# An antibody Fv against a halobacterial output domain

The target is a halobacterial output domain-containing protein, and the sequence used here may be a single domain of it.

Target sequence: MATLQAATTSTGAIVSDPQAVRELCESYCFGTLDWEVTDDGELTIWGFDDFEVYEARENGLPDYAGGIVTHEFLRELADHLEADEELDIQTAGFTKCRFPVLAKRYVVRDGEVLHTDLSSPEPIDE

Starting Fv, heavy and light chains: VH: EVQLVQSGAEVKKPGSSVKVSCKASGGNFSDYAISWVRQAPGQGLEWMGVILPFFDITNYAQKFQGRVTITADESTSTAYMELSSLRSEDTAVYYCARNQHDSKYTFDFAYWGQGTLVTVSS VL: NFMLTQPHSVSESPGKTVTISCTRSSGSISRYRLQWYQQRPGSAPTTVIYDFINRPSGVPDRFSGSIDSSSNSASLTISGLKTEDEADYYCQSAVESDLIAVFGGGTKLTVL

Backbone model:
Amino acid sequence: MATLQAATTSTGAIVSDPQAVRELCESYCFGTLDWEVTDDGELTIWGFDDFEVYEARENGLPDYAGGIVTHEFLRELADHLEADEELDIQTAGFTKCRFPVLAKRYVVRDGEVLHTDLSSPEPIDE
Amino acid sequence: EVQLVQSGAEVKKPGSSVKVSCKASGGNFSDYAISWVRQAPGQGLEWMGVILPFFDITNYAQKFQGRVTITADESTSTAYMELSSLRSEDTAVYYCARNQHDSKYTFDFAYWGQGTLVTVSS
Amino acid sequence: NFMLTQPHSVSESPGKTVTISCTRSSGSISRYRLQWYQQRPGSAPTTVIYDFINRPSGVPDRFSGSIDSSSNSASLTISGLKTEDEADYYCQSAVESDLIAVFGGGTKLTVL
Repeated sequence: MATLQAATTSTGAIVSDPQAVRELCESYCFGTLDWEVTDDGELTIWGFDDFEVYEARENGLPDYAGGIVTHEFLRELADHLEADEELDIQTAGFTKCRFPVLAKRYVVRDGEVLHTDLSSPEPIDE
Repeated sequence: EVQLVQSGAEVKKPGSSVKVSCKASGGNFSDYAISWVRQAPGQGLEWMGVILPFFDITNYAQKFQGRVTITADESTSTAYMELSSLRSEDTAVYYCARNQHDSKYTFDFAYWGQGTLVTVSS
Repeated sequence: NFMLTQPHSVSESPGKTVTISCTRSSGSISRYRLQWYQQRPGSAPTTVIYDFINRPSGVPDRFSGSIDSSSNSASLTISGLKTEDEADYYCQSAVESDLIAVFGGGTKLTVL
């Protein structure tokens, strides 16, 4: 059975302190996803991976033992967006048998983080 | 066991094209990425491009954009690299390479074909 | 686009230790997976290190990888050098989001 294949994209969002946000992002690891904060302060995130964030160790490599910290990263990021800015992060994925099994979305705005995840439906009667 | 078996050596004239094949065995062909890497005599390794058969996505190094076409035939588990408008500096050994069994890492080249010598001479 | 710069050649005596550097021209070295390949004359490359530090099965533990964020470089270290280690060595990294890969220029290791 095929391994999960995924892609993540975001909209752009203006951050209040571009250098502080670059330092924040550098303290984390984003798998094979890339990110950019432009000189004008626009943050984007993209790539061919799930959106799973780890803390960076002192040498810059991921701290897998600490586990996934995506929500912690996004909560920290939420405090750095300019007023009325929104970062919308969407992930879609398939098994290699071409069955779609992953769809999730994070929206960061107004100091809060919103999440929808359709990748693993739960039974309604549990 | 993973094996990548390439087509045989070719001698070509300048201005012509060459198409090298790379037959993969072991595992599910569409689960992996296939890159093409060349090496001119006495020179280093040079990445040319990649195909991800699952997504039907290709990408090429800018140096080769417009001259290289990478394709795959899932039914025969074979990748192809075609290089057009050949010049003498295209004389090289051409390798196919496949990524590690971890599906999120496209360019951990764990398996290599034996190489195909392409000689371009008048 | 980025470049990976390696020394053109290194040499050392059997039993000694050699280190081959690989310096990235832009972007942080630790953000992008890096491999080391060995190529003996007439043969296809083989992996000796993947993801900076990991050895594939069958690669002796005298091969090790490391990174140094301050110099933006990765290194391959071979201890207890043997004459069979004489080969060309390439570092390679990629930007997965752009689906591009880049090899270093290669380093010829001579074991004297």

Numbering runs sequentially along each chain and follows no antibody scheme. The site on the target is mostly strand and loop. It takes in the N-terminal stretch around Gln5, the segments from Thr32 to Trp35 and from Trp46 to Asp49, a loop around Leu61, and the region from Phe94 to Arg98.

Every structure and every effect on binding described here is a computational prediction, not a measurement. In each step, a script makes one or two changes to the parent sequence, meaning the best design so far, and the variant is ranked against it. The starting Fv cannot be placed reliably on the target, so its contacts are unknown.

## CDR-H3 and the light-chain loops

Step 1 combines heavy Lys104Glu in CDR-H3 with light Leu99Asp in CDR-L3, turning a basic side chain and a hydrophobic one into acids. Neither old residue has an assignable partner. In simulations of the complex, the variant is predicted to bind less favorably than the parent sequence. Its placement is also uncertain. Extra negative charge may be unwelcome on so acidic a target, but the two changes cannot be judged separately.

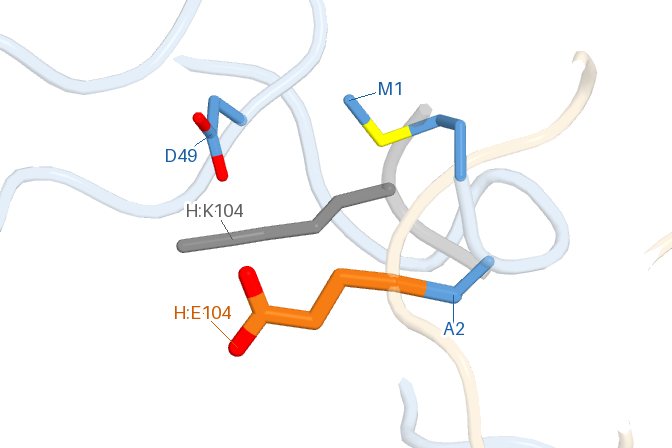
Heavy Lys104Glu, with the old side chain in gray, the new one in orange, and target Met1, Ala2 and Asp49 in blue. Dashes in these pictures mark polar contacts in a single prediction; only those that persist from model to model count as bonds in the text.

Step 2 pairs light Arg31Val in CDR-L1 with light Leu99Phe, again at positions whose contacts are unknown. It would seem that the pair leaves predicted affinity lower. No dependable binding mode emerges, and the cost could lie in the lost positive charge, the bulkier ring, or both.

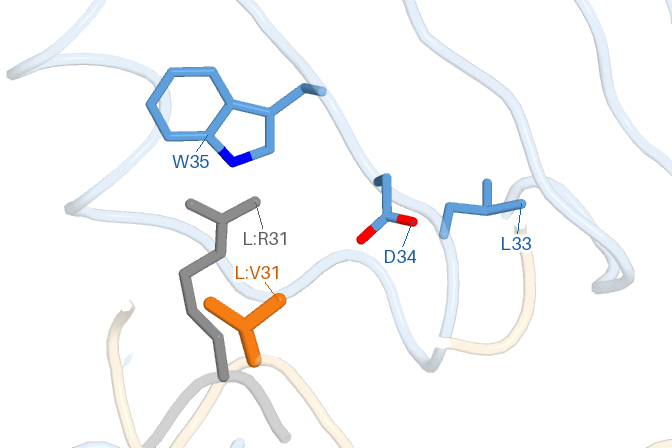
Light Arg31Val, with target Leu33, Asp34 and Trp35.

Step 3, light Phe52Val, replaces an aromatic ring in CDR-L2 with a small branched side chain. Checked in silico, it looks like a downgrade. Valine offers less hydrophobic surface to bury, though neither model is firm enough to show a lost contact.

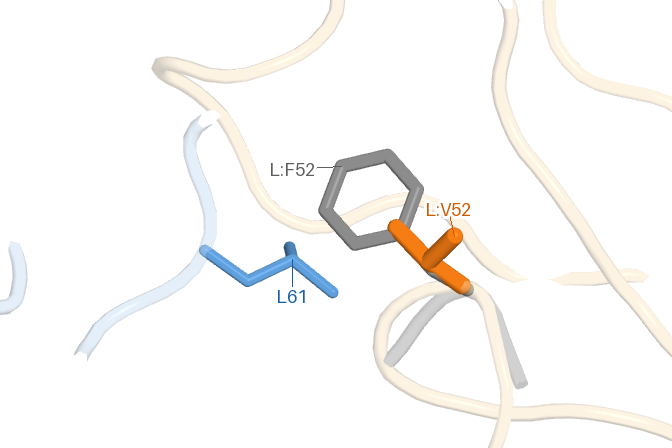
Light Phe52Val, with target Leu61.

Step 4 is light Ser97Met, which puts a long, flexible, nonpolar side chain in place of a small hydroxyl-bearing one in CDR-L3. The modelled variant is expected to bind less favorably than the parent sequence. Its orientation on the target is unresolved, so crowding is only a possible explanation.

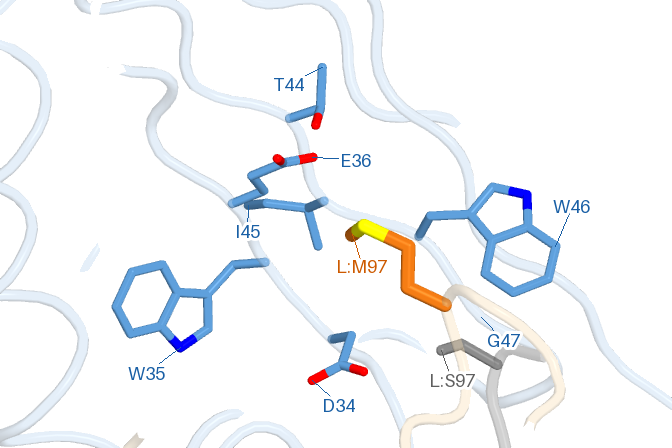
Light Ser97Met, with target Asp34 to Glu36 and Thr44 to Gly47.

Step 5 makes heavy Lys104His, exchanging a long cationic side chain for a shorter, mostly neutral ring. This appears to leave computed affinity lower. There are no trustworthy contacts to compare, but both substitutions at heavy 104 remove a positive charge, which suggests that the charge is useful.

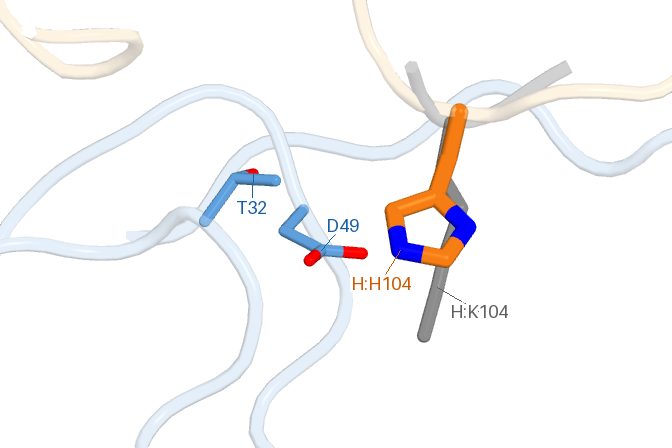
Heavy Lys104His, with target Thr32 and Asp49.

Step 6 enlarges two serines with no known partners, through heavy Ser103Lys in CDR-H3 and light Ser30Phe in CDR-L1. On calculation, this looks like a poorer binder. The complex is still ill defined, and either larger side chain could be responsible.

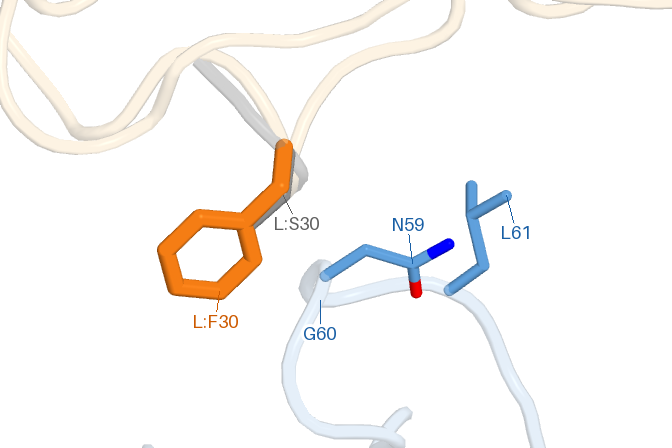
Light Ser30Phe, with target Asn59, Gly60 and Leu61.

Step 7, light Ser97Phe, puts a rigid aromatic ring at the CDR-L3 serine. In simulation, the variant is predicted to bind less favorably than the parent sequence. It has no reliable geometry either, but with methionine and phenylalanine both ranking below serine, limited room is a reasonable inference.

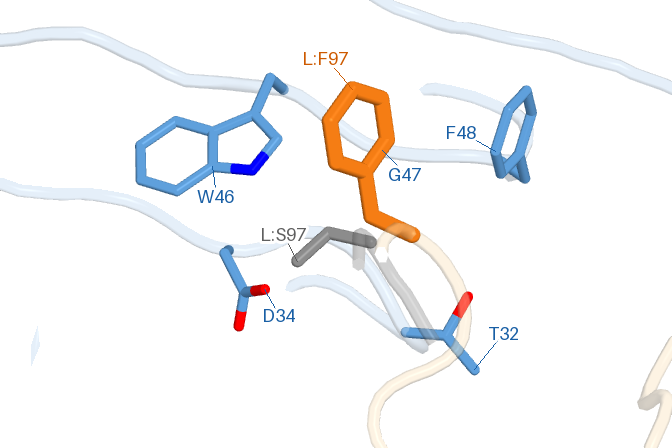
Light Ser97Phe, with target Thr32, Asp34, Trp46, Gly47 and Phe48.

Step 8 is light Ser30Gly, which removes that CDR-L1 side chain altogether. Predicted affinity would seem to be lower. Glycine may loosen the loop, although the model is too uncertain to supply a structural explanation.

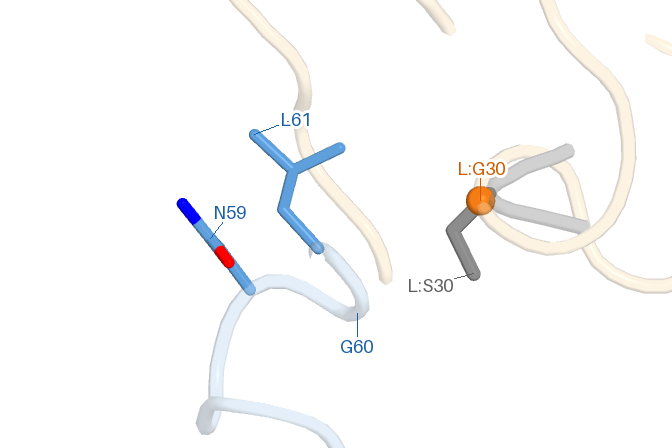
Light Ser30Gly, with target Asn59, Gly60 and Leu61.

Step 9 changes two neighbors in CDR-H3, heavy Asp102Glu and heavy Ser103Asn. The first lengthens an acid by one methylene and the second swaps a hydroxyl for an amide; neither old residue has defined contacts. Checked in silico, the pair looks like a large upgrade, and the variant becomes the parent sequence.

The Fv now takes a well-defined position. The backbone of heavy Glu102 hydrogen-bonds to target Thr3. Heavy Asn103 hydrogen-bonds to the backbone and side chain of target Thr3 and to target Gln5, while lying against both residues and the intervening Leu4. An amide can both donate and accept hydrogen bonds, which plausibly suits this polar stretch. Because the changes arrive together, however, neither can take the credit alone.

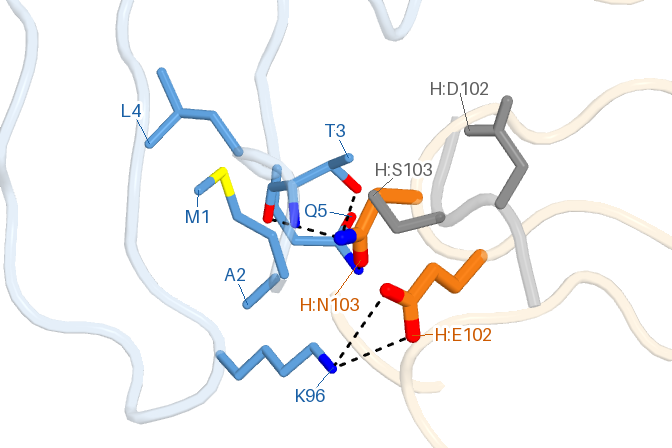
Heavy Asp102Glu and Ser103Asn, with target Met1 to Gln5 and Lys96.

## The light chain around target Asp34

Step 10 is light Val95Lys in CDR-L3, where the valine only grazes target Asp34. In simulations of the complex, the variant is predicted to bind more favorably than the parent sequence, and the change is carried forward.

The lysine also makes only glancing contact with Asp34. Elsewhere, heavy Asn103 loses its hydrogen bond to the target Thr3 backbone and its packing against target Gln5, and heavy Tyr105 loses a hydrogen bond to that same glutamine. The contacts therefore do not explain the gain. Longer-range attraction between the lysine and the acidic target is one possibility.

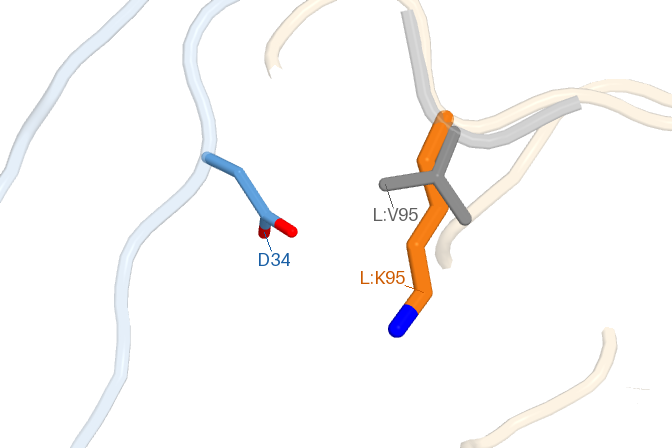
Light Val95Lys, with target Asp34.

Step 11 makes light Tyr32His in CDR-L1. The tyrosine rests against target Asp34 and hydrogen-bonds to it. It would seem that the change leaves predicted affinity lower, so tyrosine stays.

Histidine scarcely reaches the aspartate, probably because it is too short to put a donor where the phenolic hydroxyl sits. Heavy Lys104 also stops packing against target Asp49, and the light Ser97 backbone loses its hydrogen bond to target Trp46. Heavy Asn103 and Tyr105 recover their lost contacts with target Gln5, but apparently that does not compensate.

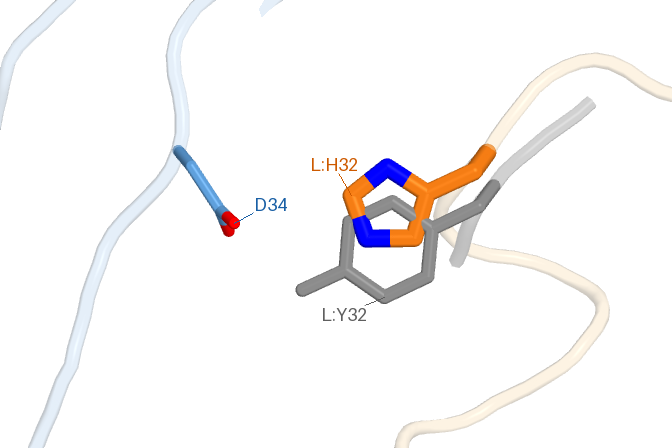
Light Tyr32His, with target Asp34.

Step 12 is the adjacent light Arg31Asp. The arginine forms a salt bridge with target Asp34, hydrogen-bonds to the backbone of target Trp35 and lies against that tryptophan. By computation, this looks like a severe downgrade, and the parent sequence stands.

The variant can no longer be placed with confidence. The likely reason is that aspartate sets a negative charge opposite Asp34 while giving up arginine's reach and hydrogen-bond donors. Step 2, which also removes this arginine, is consistent with its importance, though that variant carries a second change.

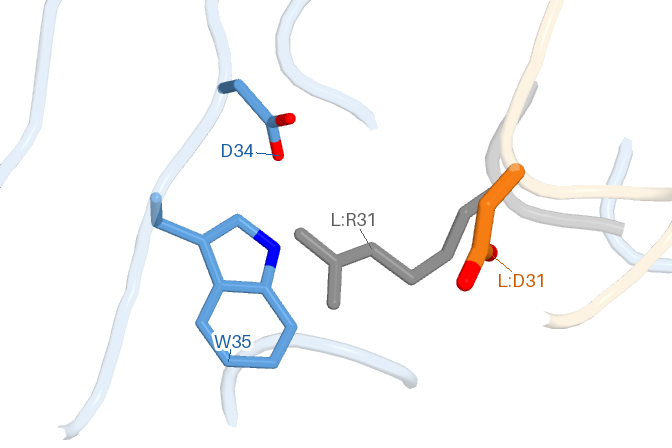
Light Arg31Asp, with target Asp34 and Trp35.

Step 13 is light Ser97Ala. In the parent sequence, the serine sits against target Asp34 and Trp46, and its backbone hydrogen-bonds to Trp46. From the modelled complex, the variant is expected to bind more favorably, and the alanine is kept.

Alanine still packs against both residues and adds target Leu33, although the backbone hydrogen bond is no longer seen. Heavy Tyr105 regains its bond to target Gln5 and now meets target Phe48. Against that, heavy Lys104 loses its packing with target Asp49, and light Asp98 comes close to the like-charged target Asp34. Taken with the methionine and phenylalanine variants, made on an earlier parent, this suggests a tight spot that suits a small nonpolar side chain.

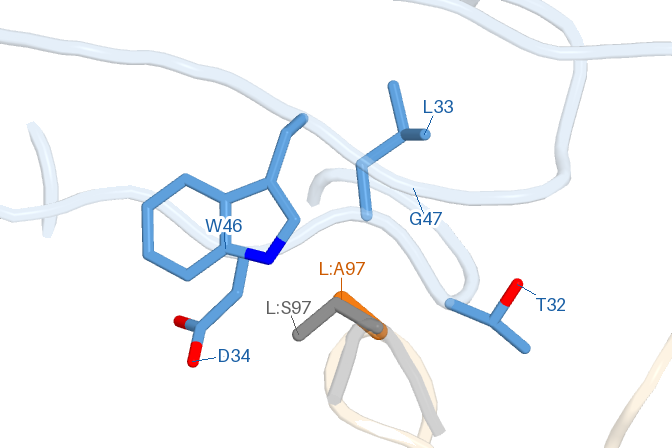
Light Ser97Ala, with target Thr32, Leu33, Asp34, Trp46 and Gly47.

## CDR-H2 and target Phe48

Step 14 is heavy Ile57Asn, at an isoleucine that leans on target Phe48. The change appears to leave predicted affinity about where it was, and it is not carried forward. Asparagine hardly touches the phenylalanine, so this particular contact seems dispensable, perhaps because heavy Leu52, Phe55 and Tyr105 and light Leu99 also surround that residue.

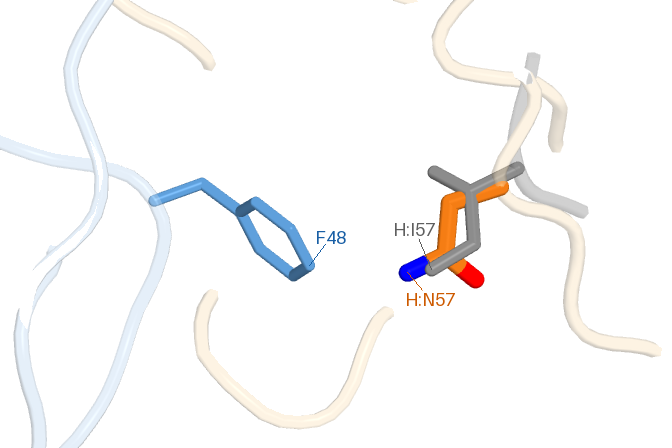
Heavy Ile57Asn, with target Phe48.

## The whole interface

The best design of the series is the step 13 variant, carrying heavy Asp102Glu and Ser103Asn with light Val95Lys and Ser97Ala. Its predicted binding is far better than that of the starting Fv, and its interface is modelled with confidence.

Final sequence: VH: EVQLVQSGAEVKKPGSSVKVSCKASGGNFSDYAISWVRQAPGQGLEWMGVILPFFDITNYAQKFQGRVTITADESTSTAYMELSSLRSEDTAVYYCARNQHENKYTFDFAYWGQGTLVTVSS VL: NFMLTQPHSVSESPGKTVTISCTRSSGSISRYRLQWYQQRPGSAPTTVIYDFINRPSGVPDRFSGSIDSSSNSASLTISGLKTEDEADYYCQSAKEADLIAVFGGGTKLTVL

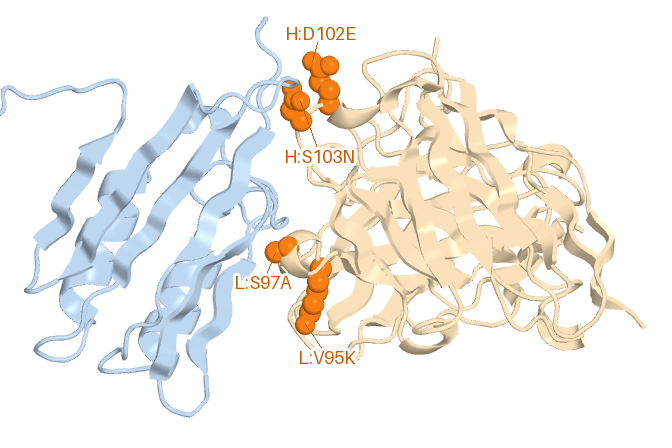
The whole final complex, with the target in pale blue, the binder in pale orange, and side chains that differ from the start as orange spheres.

At the target's polar groups, the predictions favor hydrogen-bond donors with enough reach and complementary charges. Target Asp34 is best served by arginine at light 31 and tyrosine at light 32, with a small alanine at light 97 fitting against target Leu33, Asp34 and Trp46. Lysine is preferred to valine at light 95 despite little direct contact. In CDR-H3, heavy Glu102 and Asn103 are favored as a pair. Heavy Asn103 and Tyr105 hydrogen-bond to target Gln5, and heavy Lys104 forms a salt bridge with target Asp49.

The target's hydrophobic patches are met mainly by aromatic and aliphatic side chains. Target Phe48 is surrounded by CDR-H2, heavy Tyr105 and light Leu99, while target Leu61 lies against light Arg33, Phe52 and Ile53. Heavy Phe54 covers target Phe94 to Lys96 and Arg98, and heavy framework Glu74 pairs with that arginine, although no step tests these two binder positions.

The predictions argue against an acid at light 31, shorter side chains at light 32 or 52, bulk at light 97, glycine at light 30, and loss of the positive charge at heavy 104.